Minibinder variants against UPF0248 protein M1425_2629

The target was UPF0248 protein M1425_2629 from Saccharolobus islandicus.

Target sequence: MKIKDAVNMIRWKYREKIDDYVVIIIDRLTENGLKEISFSEIDDVDNNYLYLKSEENTVIPLHRVLMIKRKSDNALIWKR

Starting minibinder sequence: GDDEEYFTPENRRLAAAFERDQPPRFRGLAAWFVRVDREKLRRGVSARRLREAARRAYRNADPDASEEEAEAMFAYVLARAREQ

Computed backbone of the complex, before any changes:
């Protein structure tokens, strides 16, 4: 399943519990090279980008997305 | 001012060029910025601040892009965001 489809499926299916889902991305500025982004921060997704709700208009290339996890049980929902 | 700096005949030409010539991968990016910047402009966020975000996103997508290419996308975004 492509990452765009996975993100959209989660935003639709789990919209009532969206704060429980996170995207893990590559981030060179962190100690372990990874950053967690809450699904509640996601504004939109297309074939190339993940768009975040922020005053900074943050845009993340989808190739930086490694996995999606559920926080409540630490389940791996999607992996690159 | 900031608004007058960005609503010039030159920037209208850049916006038209972007609309005509944009690589397909930037269509979604530009459309998203139009939507989010429209709301931020209504709230009084300066065009200068919005320009910085759009240019950063463009350079992230195409690190070899010229300043003119990144500016053309922002000119397009601003023109469309101001339309009613």
């Amino acid at each position: 399943m492509k990452i765009k489809d996975a993100v959209n499926m989660i935003r639709w299916k789990y919209r009532e519990k969206i704060d429980d889902y996170v995207v893990i991305i590559i981030d060179r500025l962190t100690e372990n090279g990874l950053k967690e982004i809450s699904f509640s921060e996601i504004d939109d997704v297309d074939n190339n980008y993940l768009y975040l709700k922020s005053e900074e208009n943050t845009v993340i290339p989808l190739h930086r997305v490694l996995m999606i996890k559920r926080k409540s049980d630490n389940a791996l929902i999607w992996k690159r | 001012g900031d608004d007058e700096e960005y609503f010039t005949p030159e920037n209208r030409r850049l916006a038209a060029a972007f609309e005509r010539d944009q690589p397909p991968r930037f269509r979604g990016l530009a459309a998203w910025f139009v939507r989010v910047d429209r709301e931020k402009l209504r709230r009084g966020v300066s065009a200068r601040r919005l320009r910085e975000a759009a240019r950063r996103a463009y350079r992230n997508a195409d690190p070899d892009a010229s300043e003119e290419e990144a500016e053309a996308m922002f000119a397009y975004v601003l023109a469309r965001a101001r339309e009613q």

All structures and binding effects described here were predicted by computation, and none was measured.

Round 1. Under Arg49Val, the predicted affinity of the binder stayed about the same. Arg49, in binder helix 3, had formed a salt bridge with target Glu56, whereas valine found no lasting contact. That charge pair therefore seemed dispensable. The starting design remained the parent sequence.

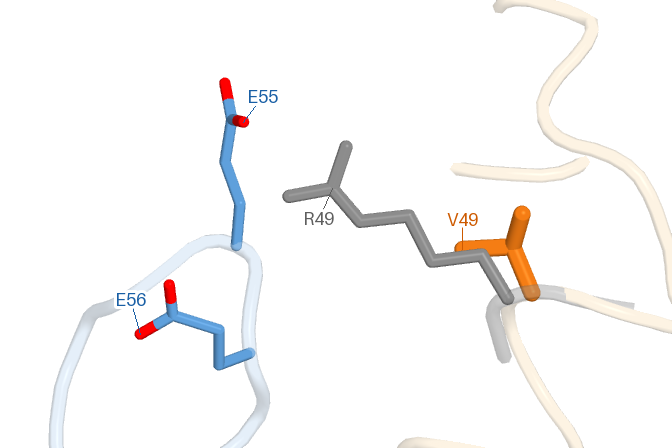
Arg49Val beside target Glu55 and Glu56, with the old side chain in gray, the new one in orange and target residues in blue. Throughout, dashed lines are the polar contacts of just the one model drawn; the discussion ignores those that don't recur across predictions.

Round 2. Adding Arg56Lys to the binder was predicted to make little difference to binding. The arginine in helix 3 had only grazed target Glu56, and the shorter lysine kept the positive charge without holding a contact. There was apparently little to lose, and the parent sequence was kept.

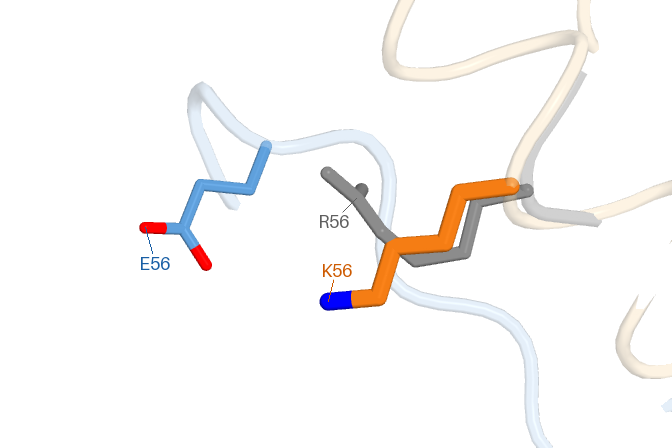
Arg56Lys beside target Glu56.

Round 3. Ala54Thr was entered as a predicted improvement on the parent sequence. Alanine at this helix 3 position had made no persistent contact, while threonine just reached target Asn57. Its small, hydroxyl-bearing side chain plausibly suited the neighboring amide, although so light a contact did not fully explain the gain. Ala54Thr was carried forward.

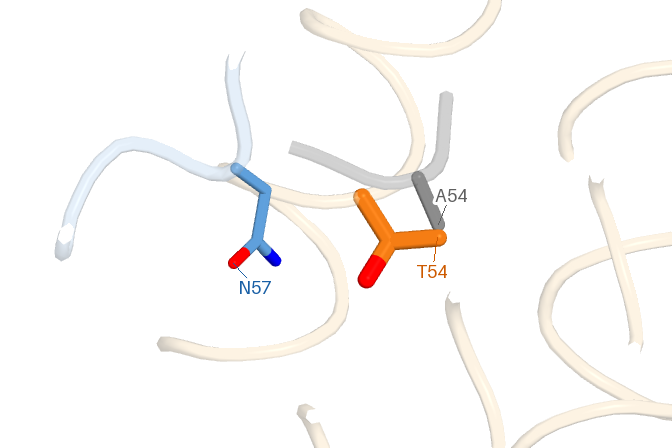
Ala54Thr beside target Asn57.

Round 4. With Trp32Phe, the modelled complex seemed more loosely bound. Trp32, in binder helix 2, had rested against target Tyr51, Asn57 and Val59 and hydrogen-bonded to target Asp43. Phenylalanine kept the packing but, lacking the indole NH, gave up the bond. The hydrogen bond from binder Asp37 to target Asn57 also disappeared, so either loss could have contributed. The mutation was dropped.

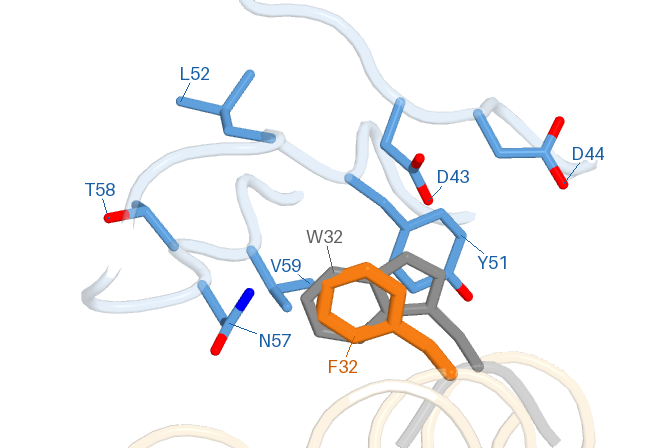
Trp32Phe among target Asp43, Tyr51, Asn57 and Val59.

Round 5. For binding to the target, Leu29His was predicted to be strongly detrimental. Leu29, in binder helix 2, had nestled against target Tyr49 and Val59, with a backbone hydrogen bond to target Tyr51. The variant could not be placed reliably on the target, perhaps because a polar imidazole was a poor match for this hydrophobic patch. Leucine stayed.

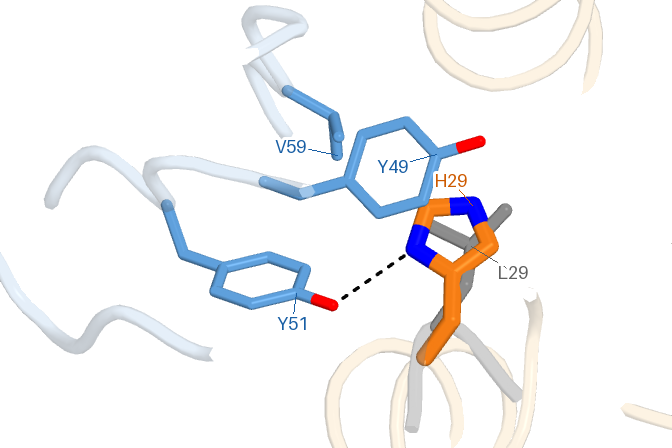
Leu29His among target Tyr49, Tyr51 and Val59.

Round 6. In comparison to the parent sequence, the binder carrying Asn60Trp showed a loss of predicted affinity. The asparagine in helix 3 had lightly brushed target Pro61 and Arg64. With tryptophan, the binding geometry became uncertain. The large ring may not have fitted where a small polar group had sat, and the mutation was set aside.

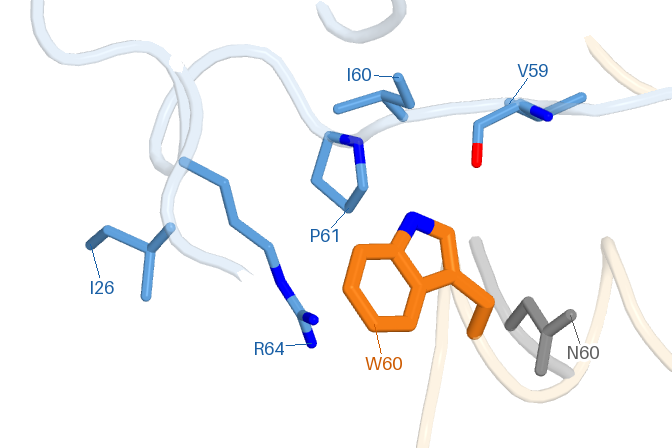
Asn60Trp near target Val59, Pro61 and Arg64.

Round 7. Under Trp32Thr, the computed affinity moved sharply downward. No dependable arrangement of the complex emerged. Threonine was probably too short either to cover target Tyr51, Asn57 and Val59 or to reach target Asp43 as the indole had. The penalty exceeded that for phenylalanine, suggesting that ring packing mattered in its own right. Tryptophan was retained.

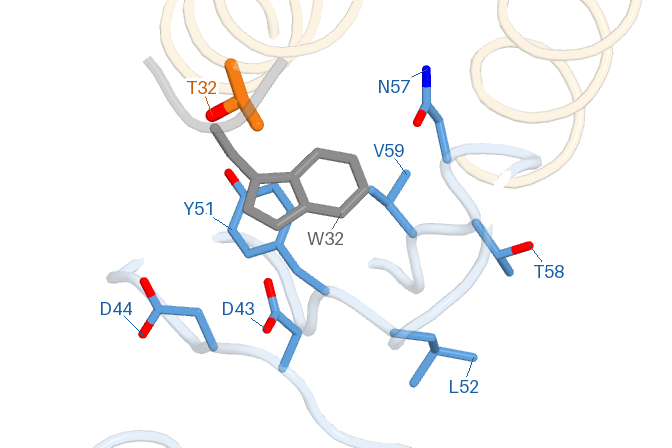
Trp32Thr among target Asp43, Tyr51, Asn57 and Val59.

Round 8. Adding Arg43Asp to the binder was expected to make binding much weaker. Arg43, in binder helix 2, had formed a salt bridge with Glu55 in a target loop, and the variant had no well-defined position on the target. Reversing the charge likely turned attraction to this acidic loop into repulsion. The parent sequence stood.

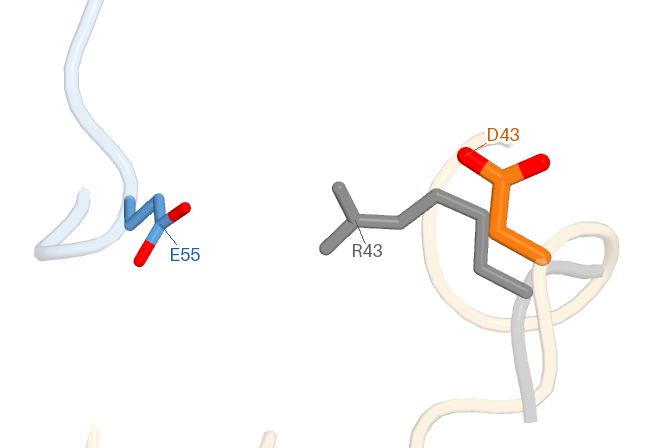
Arg43Asp beside target Glu55.

Round 9. Lys40Leu was entered as a large predicted regression from the parent sequence. Lys40, in binder helix 2, had lain along target Glu55 and hydrogen-bonded both to that residue's backbone and to target Asn57. The variant's placement was too uncertain to assign contacts. Leucine's side chain offered neither a charge nor a hydrogen-bond donor, which probably left it ill suited to the polar loop. It was not kept.

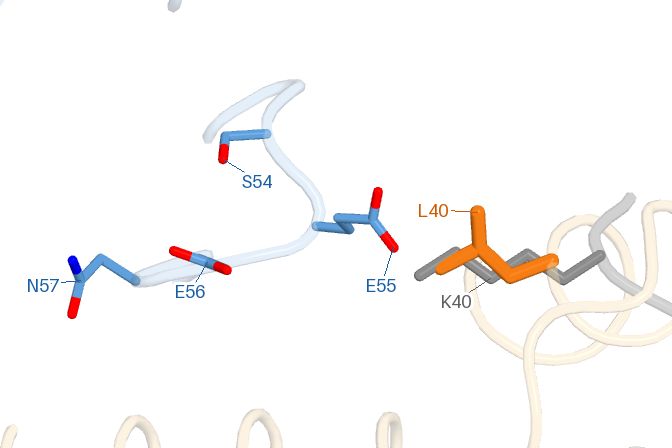
Lys40Leu beside target Ser54, Glu55, Glu56 and Asn57.

Round 10. With Ala53Leu, the modelled complex seemed far more tightly bound. Alanine in helix 3 had only skimmed target Asn57, whereas leucine packed against target Glu56. Glutamate has a nonpolar stretch beneath its charged tip, and covering it may have supplied the gain. Binder Lys40 lost its hydrogen bond to the backbone of target Glu55, apparently an affordable cost. Ala53Leu joined Ala54Thr in the parent sequence.

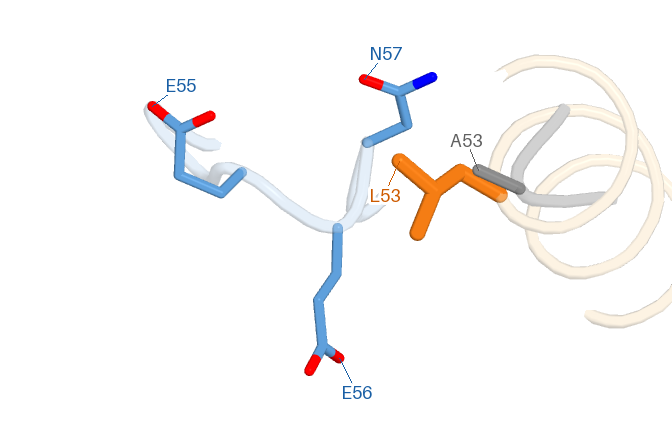
Ala53Leu beside target Glu55, Glu56 and Asn57.

Round 11. For predicted binding, Arg43Met was detrimental. Methionine preserved a long, flexible side chain, but the salt bridge to target Glu55 vanished and no stable contact replaced it. Together with the larger penalty for aspartate on the earlier parent sequence, this pointed to a need for positive charge here. Arginine stayed.

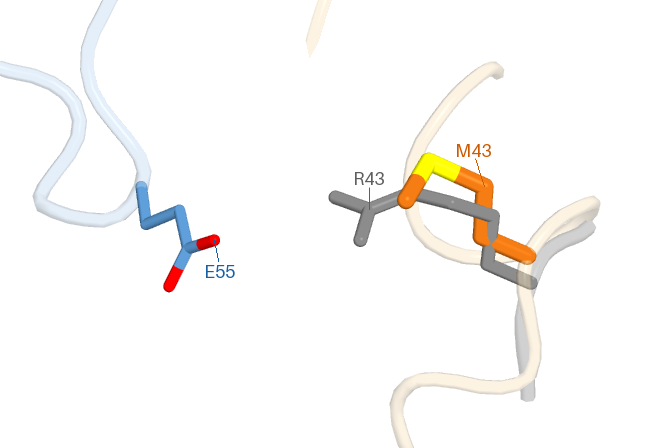
Arg43Met beside target Glu55.

Round 12. In comparison to the parent sequence, which now held Leu53, the binder carrying Lys40Leu again showed a large loss of computed affinity. The lysine had still leaned on target Glu55 and hydrogen-bonded to target Asn57, and without it the binding mode was once more unresolved. Since the backbone bond was already absent, the remaining contacts or the charge itself seemed to be what counted. The mutation was dropped.

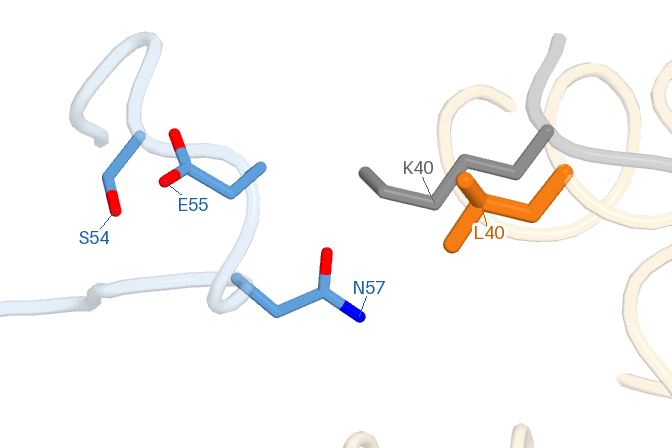
Lys40Leu beside target Ser54, Glu55 and Asn57.

Round 13. Under Trp32Phe, repeated on the newer parent sequence, predicted affinity moved downward. Phenylalanine sat against target Asp43, Tyr51, Asn57 and Val59, but could not hydrogen-bond to the aspartate. No contact was lost elsewhere this time, which strengthened the case that the indole itself was valuable. The parent sequence was unchanged.

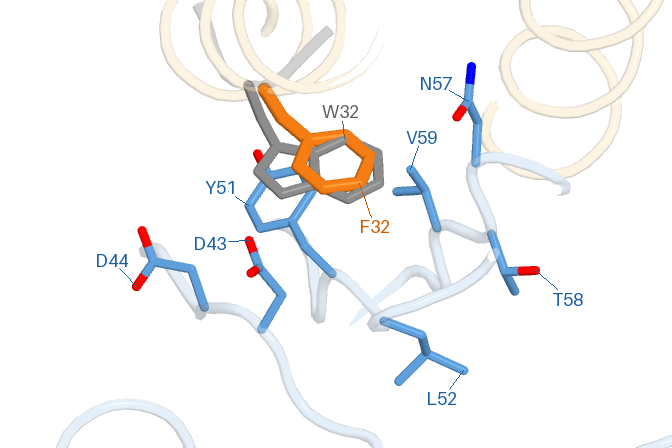
Trp32Phe with target Asp43, Tyr51, Asn57 and Val59.

Round 14. Adding Val36Ala to the binder was predicted to leave binding about the same. Both side chains at this helix 2 position made only glancing contact with target Asn57. Binder Arg35 lost its salt bridge to target Asp43 without evident cost, possibly because its pairing with target Asp44 remained. Valine was kept.

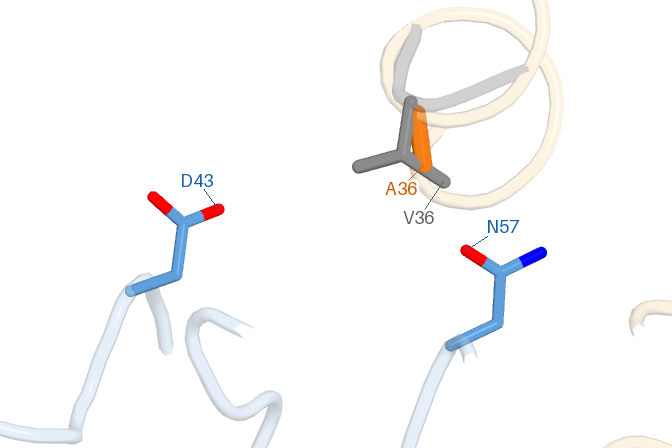
Val36Ala near target Asp43 and Asn57.

Round 15. Phe26Ile was entered as an improvement in predicted binding over the parent sequence. Like phenylalanine, isoleucine at this helix 2 position scarcely reached target Tyr49. The differences lay nearby, where binder Arg25 gained a hydrogen bond to target Tyr49 and binder Leu29 gained packing against target Tyr51. The smaller side chain may have let its neighbors settle closer to the tyrosines. Phe26Ile was carried forward with Ala53Leu and Ala54Thr.

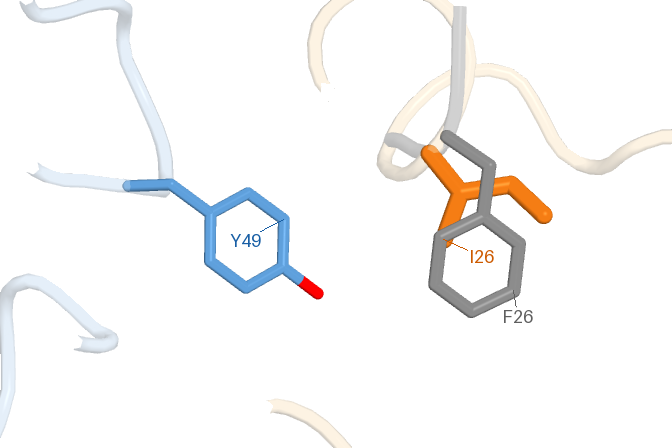
Phe26Ile beside target Tyr49.

Round 16. With Leu29Ile, the modelled complex seemed far more loosely bound. Leucine had fitted against target Tyr49, Tyr51 and Val59, but its isomer yielded no trustworthy placement. Isoleucine is similarly hydrophobic and branches closer to the backbone, so the result suggested that this site was selective for shape. Leucine was retained.

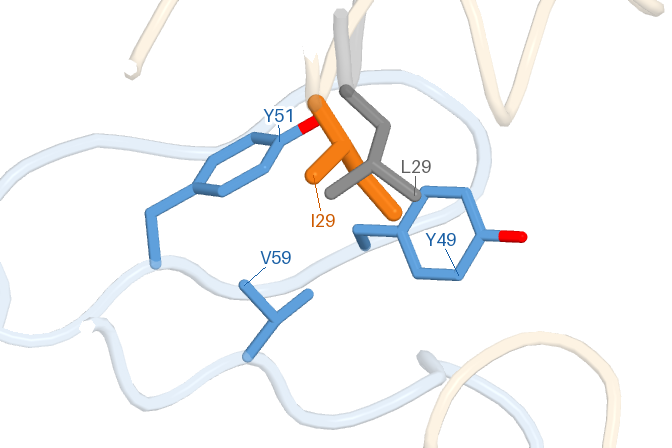
Leu29Ile, with the variant overlaid on the parent's pose, near target Tyr49, Tyr51 and Val59.

Round 17. For binding to the target, Arg35Tyr was computed to be severely detrimental. Arg35, in binder helix 2, had formed salt bridges with target Asp43 and Asp44. Neutral tyrosine held no consistent contact, and the binder shifted. Binder Arg25 lost its hydrogen bond to target Tyr49, and binder Leu29 lost both its packing and its backbone bond to target Tyr51. The arginine had probably helped hold the helix in register, and it stayed.

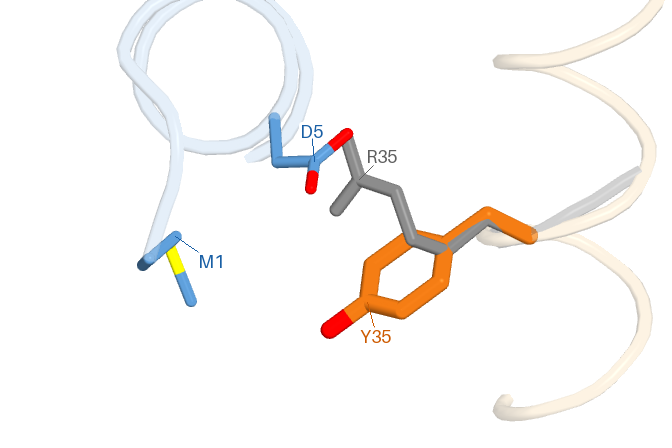
Arg35Tyr, with the parent binder overlaid on the variant's pose, shown with target Met1 and Asp5.

Round 18. In comparison to the parent sequence, the binder carrying Leu29Tyr showed a steep loss of predicted affinity. Tyrosine kept the contacts with target Tyr49 and Val59 and the backbone bond to target Tyr51, but no longer packed against that residue. The larger ring may have fitted poorly, though the modest contact change did not explain the size of the loss. The mutation was discarded.

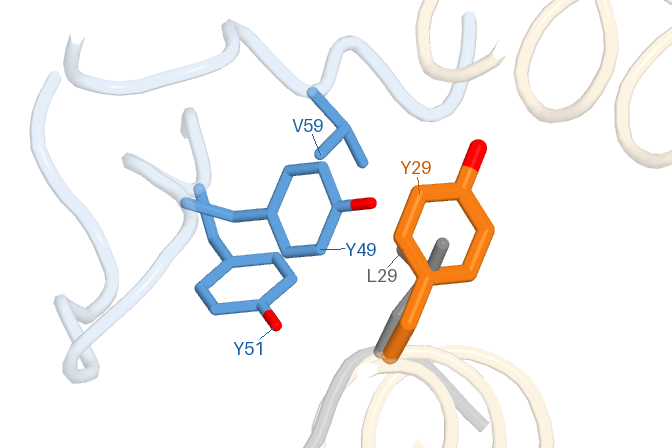
Leu29Tyr among target Tyr49, Tyr51 and Val59.

Round 19. Under Trp32Tyr, predicted affinity fell a long way. Tyrosine hydrogen-bonded to target Asp43 and lay against it and target Tyr51, but no longer covered target Asn57 and Val59. Elsewhere, binder Leu29 lost its backbone bond to target Tyr51, binder Arg35 its salt bridge to target Asp43, and binder Thr54 a hydrogen bond it had by then formed with target Asn57. An aromatic ring with a donor was apparently not enough without the indole's shape. Tryptophan stayed.

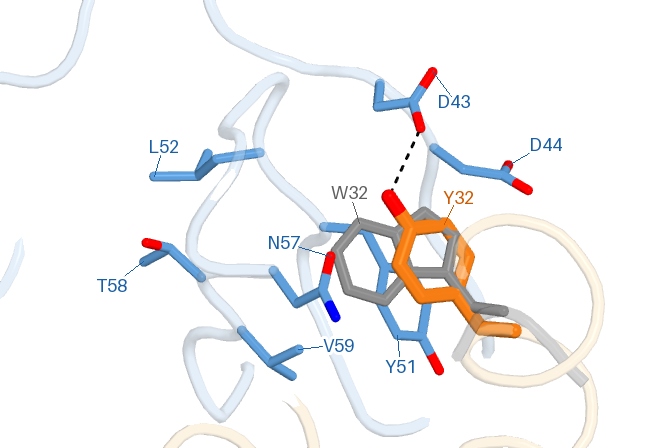
Trp32Tyr among target Asp43, Tyr51, Asn57 and Val59.

The best design in the series carried Phe26Ile, Ala53Leu and Ala54Thr, and ranked far above the start in predicted binding.

Final sequence: GDDEEYFTPENRRLAAAFERDQPPRIRGLAAWFVRVDREKLRRGVSARRLRELTRRAYRNADPDASEEEAEAMFAYVLARAREQ

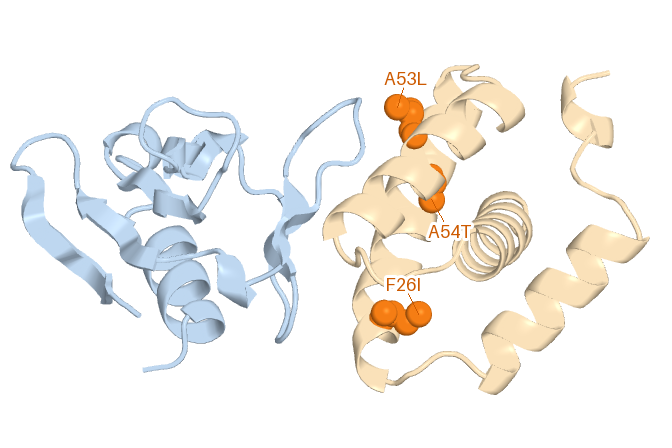
The whole final complex, with the target in pale blue, the binder in pale orange and the side chains that differ from the start as orange spheres.

Overall, the predictions favored a binder whose helix 2 presented closely fitting side chains to the target's strands. Binder position 29 called for leucine against target Tyr49, Tyr51 and Val59, and position 32 for tryptophan, which covered target Tyr51, Asn57 and Val59 while bonding to target Asp43. Positive charges were favored around this core: binder Arg35 at target Asp43 and Asp44, binder Lys40 at target Glu55 and Asn57, and binder Arg43 at target Glu55.

The predicted gains came from positions that had made little or no contact. In the binder, Leu53 packed against target Glu56, Thr54 ended up hydrogen-bonded to target Asn57, and Ile26 seemed to act through its neighbors. Binder positions 36, 49 and 56 each tolerated the one substitution tried, so not every modelled salt bridge mattered. The predictions argued against a bulky ring at binder position 60, against removing or reversing the positive charges at 35, 40 and 43, and against replacing binder Leu29 or Trp32, even with close chemical relatives.